Q: The target is a PadR family transcriptional regulator from Actinomycetota.

Target sequence: MNERTAQIRKGVVELAVLGLLVGGERYGSEIVDELGGQPALALTAGTVYPLLARLLKAEMISSTWRESPVGPPRKYYELTPRAATPTRRCIRPG

Starting nanobody, numbered sequentially: DVQLVESGGGLVQAGGSLRLSCAASGFTLDYGPEYWGRQAPGKGREWVSGIDGIESSTAYASSVKGRFTISRDNAKNTLYLQMNNLKPEDTALYYCVKEVFRSDRKRLNDDGNDYWGQGTQVTVSS

Structure prediction before any mutation:
Amino acid sequence: MNERTAQIRKGVVELAVLGLLVGGERYGSEIVDELGGQPALALTAGTVYPLLARLLKAEMISSTWRESPVGPPRKYYELTPRAATPTRRCIRPG
Amino acid sequence: DVQLVESGGGLVQAGGSLRLSCAASGFTLDYGPEYWGRQAPGKGREWVSGIDGIESSTAYASSVKGRFTISRDNAKNTLYLQMNNLKPEDTALYYCVKEVFRSDRKRLNDDGNDYWGQGTQVTVSS
Repeated sequence: MNERTAQIRKGVVELAVLGLLVGGERYGSEIVDELGGQPALALTAGTVYPLLARLLKAEMISSTWRESPVGPPRKYYELTPRAATPTRRCIRPG
Repeated sequence: DVQLVESGGGLVQAGGSLRLSCAASGFTLDYGPEYWGRQAPGKGREWVSGIDGIESSTAYASSVKGRFTISRDNAKNTLYLQMNNLKPEDTALYYCVKEVFRSDRKRLNDDGNDYWGQGTQVTVSS
């Protein structure tokens, strides 16, 4: 296997995470568990969390602490409005 | 092997301070949120504070906000809780808590969504 194959797999994992969030917000372990149940992706926390960090930095997703009455609060991730509404003008200036 | 080991508890007079530490092994603290929880005698578990591994943002229970500070040293894989202006109501067994995943649950032989350490006792005398 080579570096090109690794980059393609990274892009597929990114699309899988973003696609999951189209359906609503998720907290980190939900994302890992839901995508880890897909054998072709074989995702782990070590793959998902660095990707979440990159998506946050790129403003493709945002995060929020949500309180729980019976347990610790969870850090939820969701698509930003820009990422949820793809248009061609959002990519190019002018 | 996976471990969360709390330390720094003890007996302290009201108004005093303690710093709790939680050393993690088998987990990396720079993934997902980590928390401090506590359990007072005869009461259920309650959350105290949380910190995010990615953005380092924090959350606090209203009962401790302004008095407690959570922090993390990723180089040492260690979570801290600085507790100031302690009150008798803060008396509890304090736990380090980590959000866990399917792979972690199998290694831990635990079906819960969170892994709790064994705890360190904090006793605040009046």

A: All structures and shifts in binding here are computed predictions, with no measurement to confirm them.

Q: What does the first round, Y31F, G32A, S57E and E99L in the binder, do?

A: Predicted binding is greatly reduced, and the model finds no reliable pose. Originally, S57 in CDR2 hydrogen-bonds to target W65 and K75, while E99 in CDR3 hydrogen-bonds to target S29 and forms a salt bridge with R74. Leucine can do neither, a plausible cost.

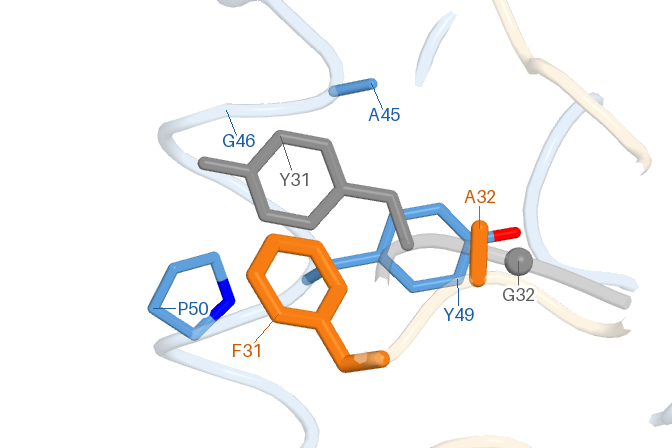
Y31F and G32A near target G46, Y49 and P50, with old side chains gray, new ones orange and target residues blue. These views use one predicted model apiece and draw its polar contacts as dashes; a bond that most other predictions lack is treated as absent in the text.

Q: What about Y31R, Y35P, I54V and V100P?

A: This ranks lower than the start, again without a dependable pose. In CDR1, Y31 had rested on target G46, Y49 and P50, and Y35 on target W65, P72 and P73. Losing these rings may hurt, and prolines could distort the loops.

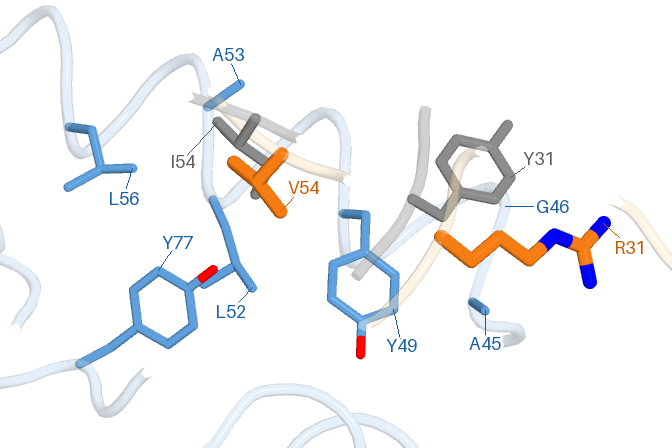
I54V and Y31R near target G46, Y49, L52 and A53.

Q: And Y35H with S57N?

A: The pair is predicted to be damaging. Histidine keeps contact with target W65 but loses the prolines and tyrosine's hydrogen bond to the P73 backbone. Asparagine drops serine's hydrogen bonds, and binder E55 loses its links to target S63 and K75.

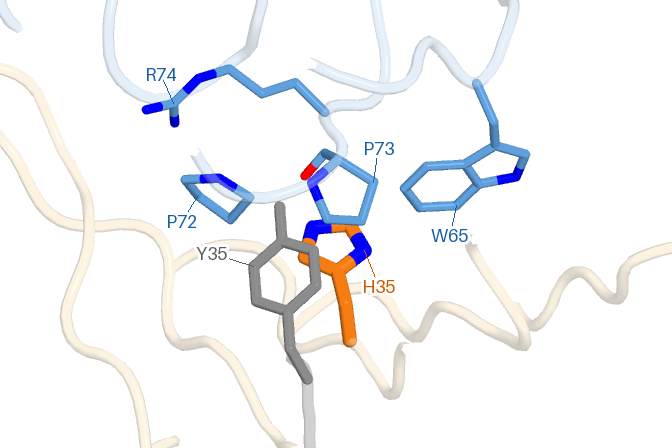
Y35H beside target W65, P72 and P73.

Q: How do Y31D and G32A fare?

A: Predicted binding is essentially unchanged, so the start remains the current lead. Aspartate touches only target Y49, but alanine now leans on that ring too, and binder I54 reaches target L56. These gains may offset the loss of tyrosine.

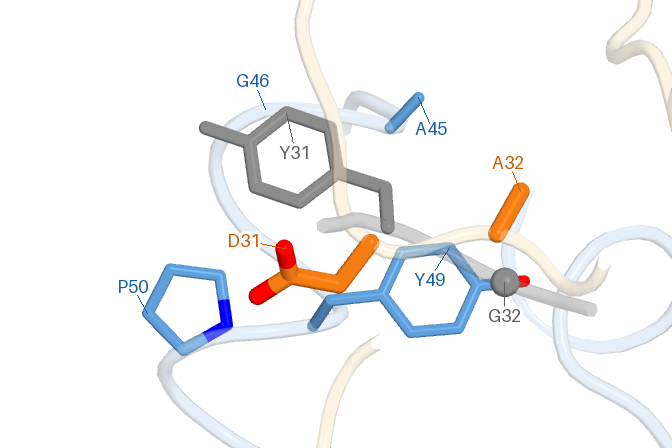
Y31D and G32A beside target G46, Y49 and P50.

Q: Suppose G32A comes with D114F?

A: That ranks higher and becomes the current lead. In CDR3, position 114 trades a salt bridge with target R74 for packing against R74 and P72, surfaces that can suit an aromatic ring. Alanine only grazes target Y49, and neither change is tested alone.

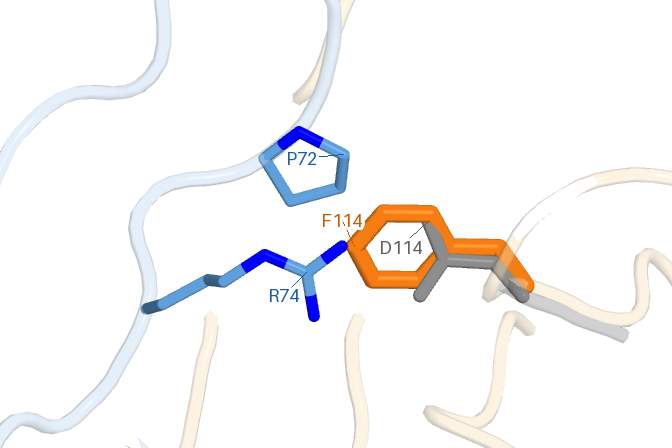
D114F beside target P72 and R74.

Q: What follows from A32G and T58Y?

A: The design is less likely to bind, by the model. Old and new residues alike merely brush the target, at Y49 and W65 respectively, though binder D52 loses its packing on W65. The contacts explain little here.

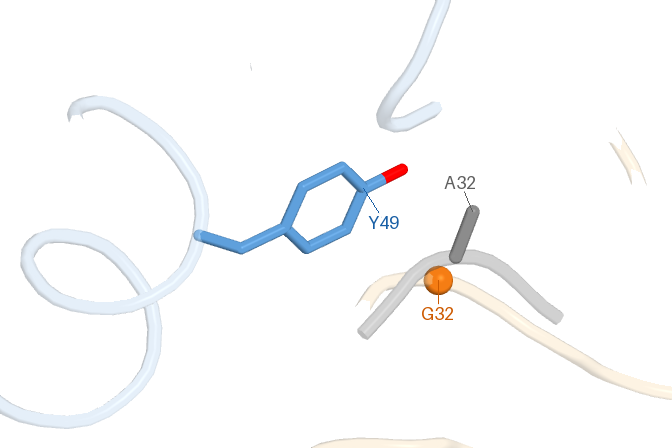
A32G beside target Y49.

Q: What about P33R with E99D?

A: It ranks far lower and yields no trustworthy pose. Binder P33 had lain against target W65, and E99 had held target S29 and R74. Aspartate preserves the charge, whereas arginine puts a bulky cation near target K75, a possible source of trouble.

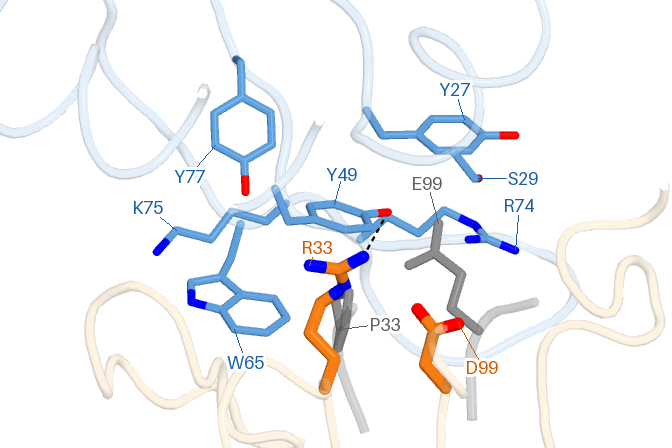
P33R and E99D near target S29, W65, R74 and K75.

Q: And S57P with N113D?

A: Predicted binding is sharply reduced, although D113 gains a salt bridge to target R74. Proline keeps a backbone hydrogen bond to target W65 but loses serine's bond to K75, and binder E55 lets go of target S63 and K75. Disruption of CDR2 probably outweighs the gain.

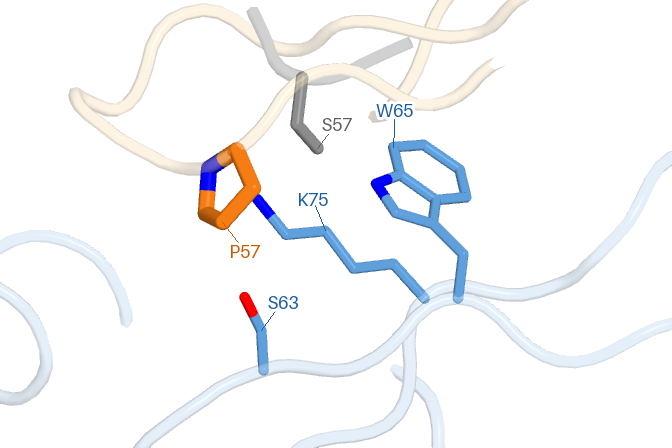
S57P beside target S63, W65 and K75.

Q: How does A32G do alongside Y35I?

A: It ranks lower. Glycine skims target Y49 as alanine did. Isoleucine still covers target P72 and P73, but loses W65 and the hydrogen bond to P73's backbone. As with histidine, only part of tyrosine's role seems to be filled.

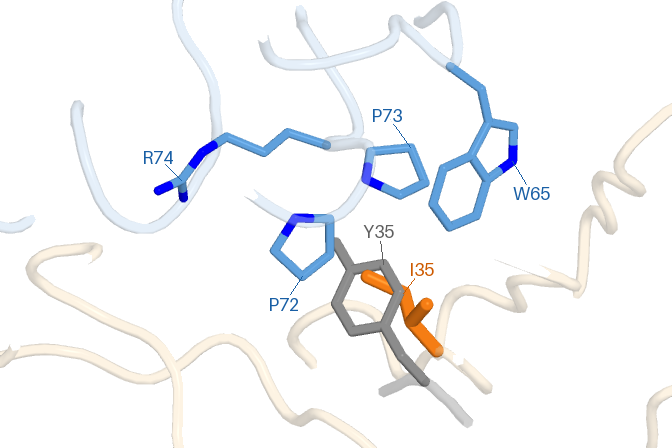
Y35I beside target W65, P72 and P73.

Q: What happens with P33D, I54V, E99D and N113Q?

A: Predicted binding is improved, and all four enter the current lead. Binder D33 gives up proline's contact with target W65 and sits loosely by K75, where an acid may be welcome. Valine fits against target Y49, L52, A53 and Y77. Binder D99 keeps the bonds to target S29 and R74, while Q113 leaves R74 to hydrogen-bond with target Y27. I54V and E99D also appear in lower-ranking designs, so their company evidently matters.

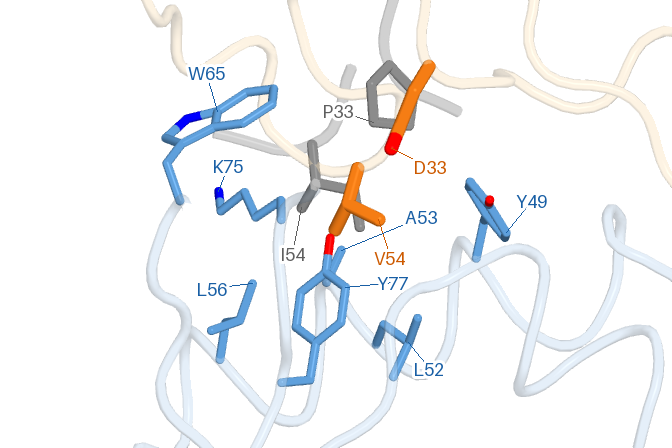
I54V and P33D near target Y49, L52, A53, W65 and K75.

Q: What of Y31V, D52Q, S57Y and A59S?

A: They are predicted to be very damaging, leaving the pose uncertain. Binder D52, S57 and A59 had all met target W65, with D52 and S57 also bonding to K75. Removing the charge and crowding this patch with tyrosine could both contribute.

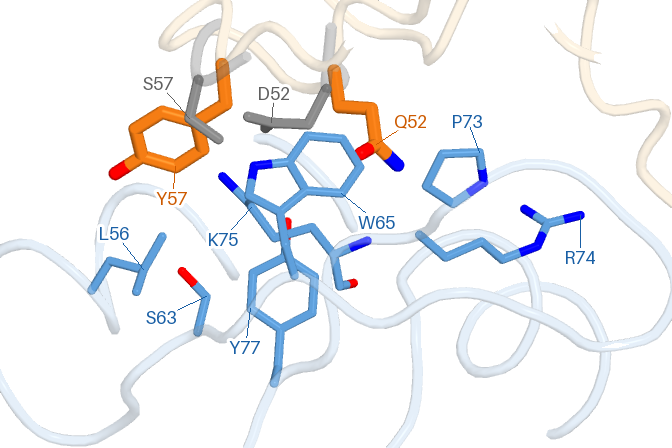
D52Q and S57Y near target W65 and K75.

Q: And D30W, D52W, T58W and R102K?

A: This variant ranks much lower. Binder W52 touches target W65 but cannot form the salt bridge to K75, and the other tryptophans find no stable contact. Binder K102 loses arginine's hydrogen bond to the backbone of target D33, and binder R105 loses its salt bridge there. Bulk appears a poor substitute for these polar links.

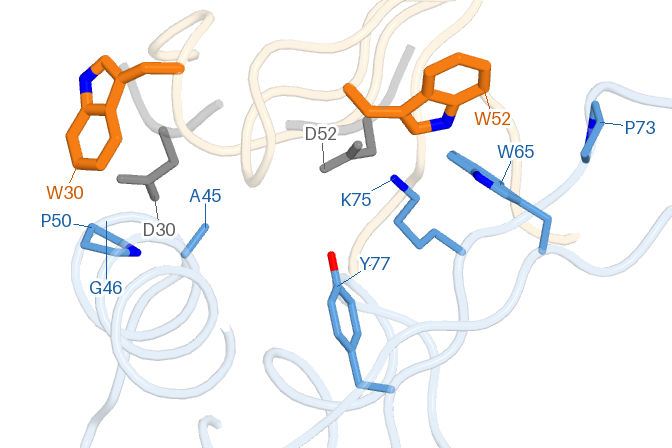
D52W and D30W near target P50, W65 and K75.

Q: What do D30L, V54Y, R102N and F114Q bring?

A: The model finds binding far less likely and settles on no firm pose. Tyrosine may overfill valine's site by target L52 and A53. The other changes remove the arginine at target D33 and the ring against target P72 and R74, so the cause is unclear.

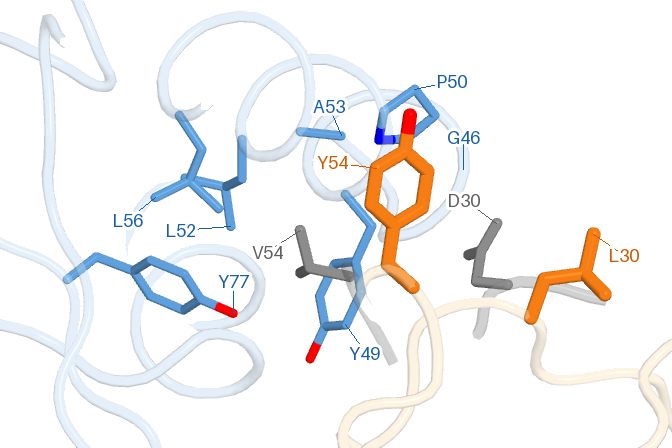
V54Y and D30L, laid onto the earlier design's pose, near target Y49, L52, A53 and Y77.

Q: How about D33Q and E55D in the binder?

A: Predicted binding is heavily reduced. The shorter D55 keeps the salt bridge to target K75 but no longer reaches L56. Glutamine adds packing on target W65 and K75 while removing a negative charge near that lysine. Either loss may matter, though the contacts hardly explain so large a drop.

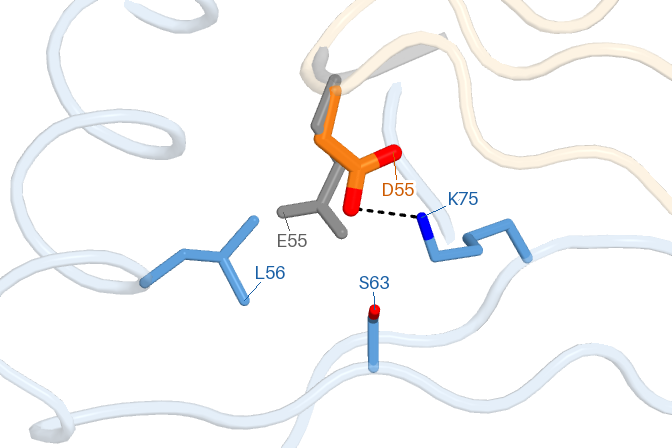
E55D beside target L56, S63 and K75.

Q: And S103E with K106L?

A: These are predicted to be tolerated, ranking about level with the current lead, which stays. Neither CDR3 position has a lasting target contact before or after, probably explaining the indifference.

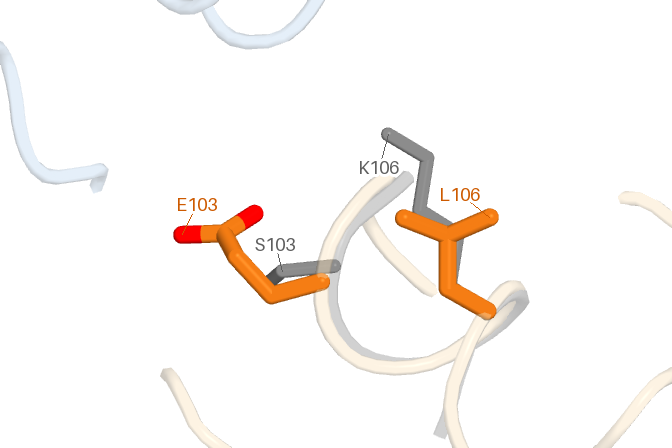
S103E and K106L, with no target residue close enough to draw.

Q: What comes of Y31E, Y35E, G53D and F101Y?

A: The design ranks far lower, with no convincing pose. Glutamate replaces the tyrosine that held target P72 and P73. F101Y adds a hydroxyl where phenylalanine had nestled among target S29, V32, A45 and Y49. Such polarity may suit these largely nonpolar patches poorly.

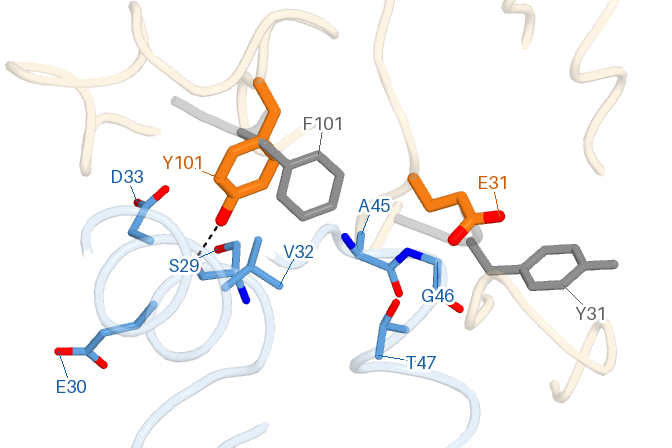
F101Y and Y31E near target S29, V32, A45 and G46.

Q: What about V54F, T58Y, D99E and F101W?

A: Together they are predicted to be highly damaging. Binder E99 and W101 keep their predecessors' partners, and Y58 still only grazes target W65. Binder F54, however, loses target L52 and Y77, and neighbouring E55 loses target L56 and K75. A ring at 54 may be too large, displacing the loop.

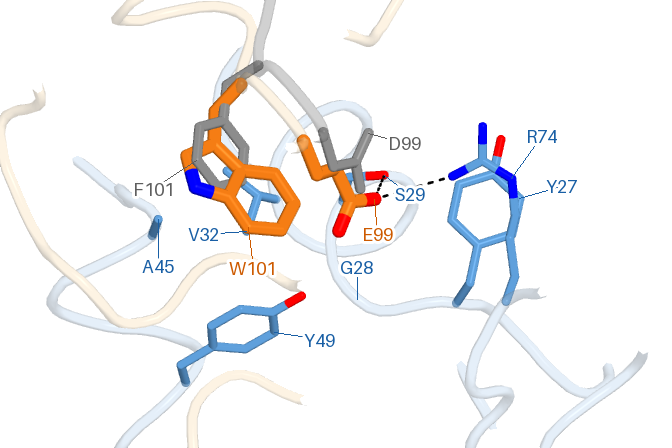
F101W and D99E near target S29, V32, Y49 and R74.

Q: And S56G, V100L, G112S and Q113D?

A: The set is predicted to be advantageous and becomes the current lead. Binder L100 lightly touches target D33 as well as S29, while D113 gives up the hydrogen bond to target Y27 and lies loosely by R74, perhaps attracted by its charge. Positions 56 and 112 make no steady contact either way. The contacts do not clearly explain the gain.

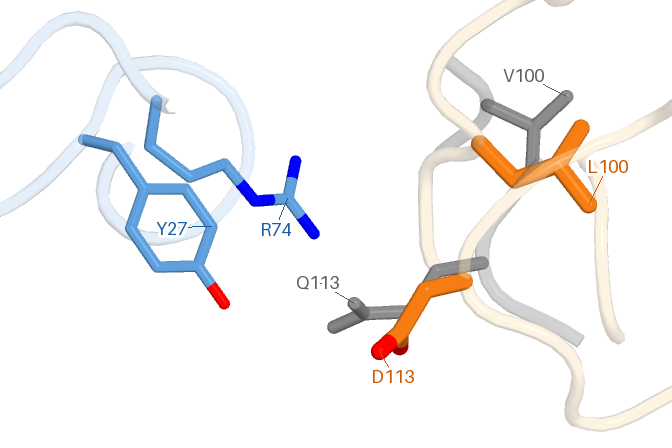
Q113D and V100L near target Y27 and R74.

Q: Which design is best overall?

A: That one, which ranks far higher than the start and has a confidently predicted interface. It carries G32A, P33D, I54V, S56G, E99D, V100L, G112S, N113D and D114F.

Final sequence: DVQLVESGGGLVQAGGSLRLSCAASGFTLDYADEYWGRQAPGKGREWVSGIDGVEGSTAYASSVKGRFTISRDNAKNTLYLQMNNLKPEDTALYYCVKDLFRSDRKRLNDDSDFYWGQGTQVTVSS

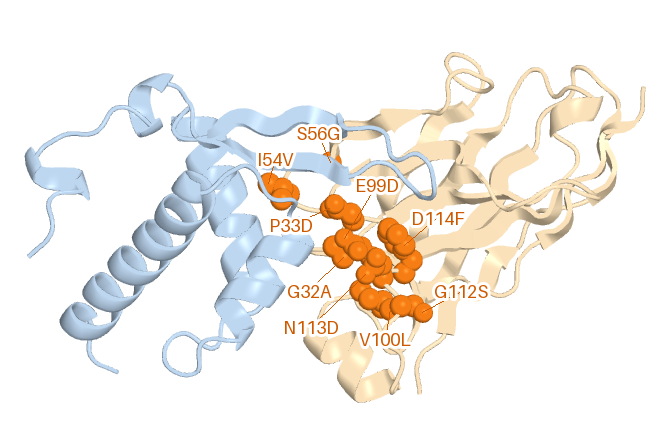
The whole final complex, with the target pale blue, the binder pale orange and side chains that differ from the start as orange spheres.

Q: What does this target want from a binder?

A: The predictions favor acids facing its basic residues: binder D52 and E55 at target K75, and D99 at target R74 and S29. Binder R102 and R105 complement target D33, and a small S57 hydrogen-bonds to target W65 and K75.

They also favor aromatic packing, with binder Y35 and framework W47 on target P72 and P73, F114 on target P72 and R74, and F101 by target V32, A45 and Y49. Position 54 appears to suit a compact aliphatic side chain against target L52 and A53. Binder Y31 covers target A45, G46, Y49 and P50 but seems more negotiable.

Because the changes come in groups, individual roles remain inferences. Still, the predictions argue against rings at 54, replacing Y35 or S57, shortening E55, and giving up the acids at 52 and 99.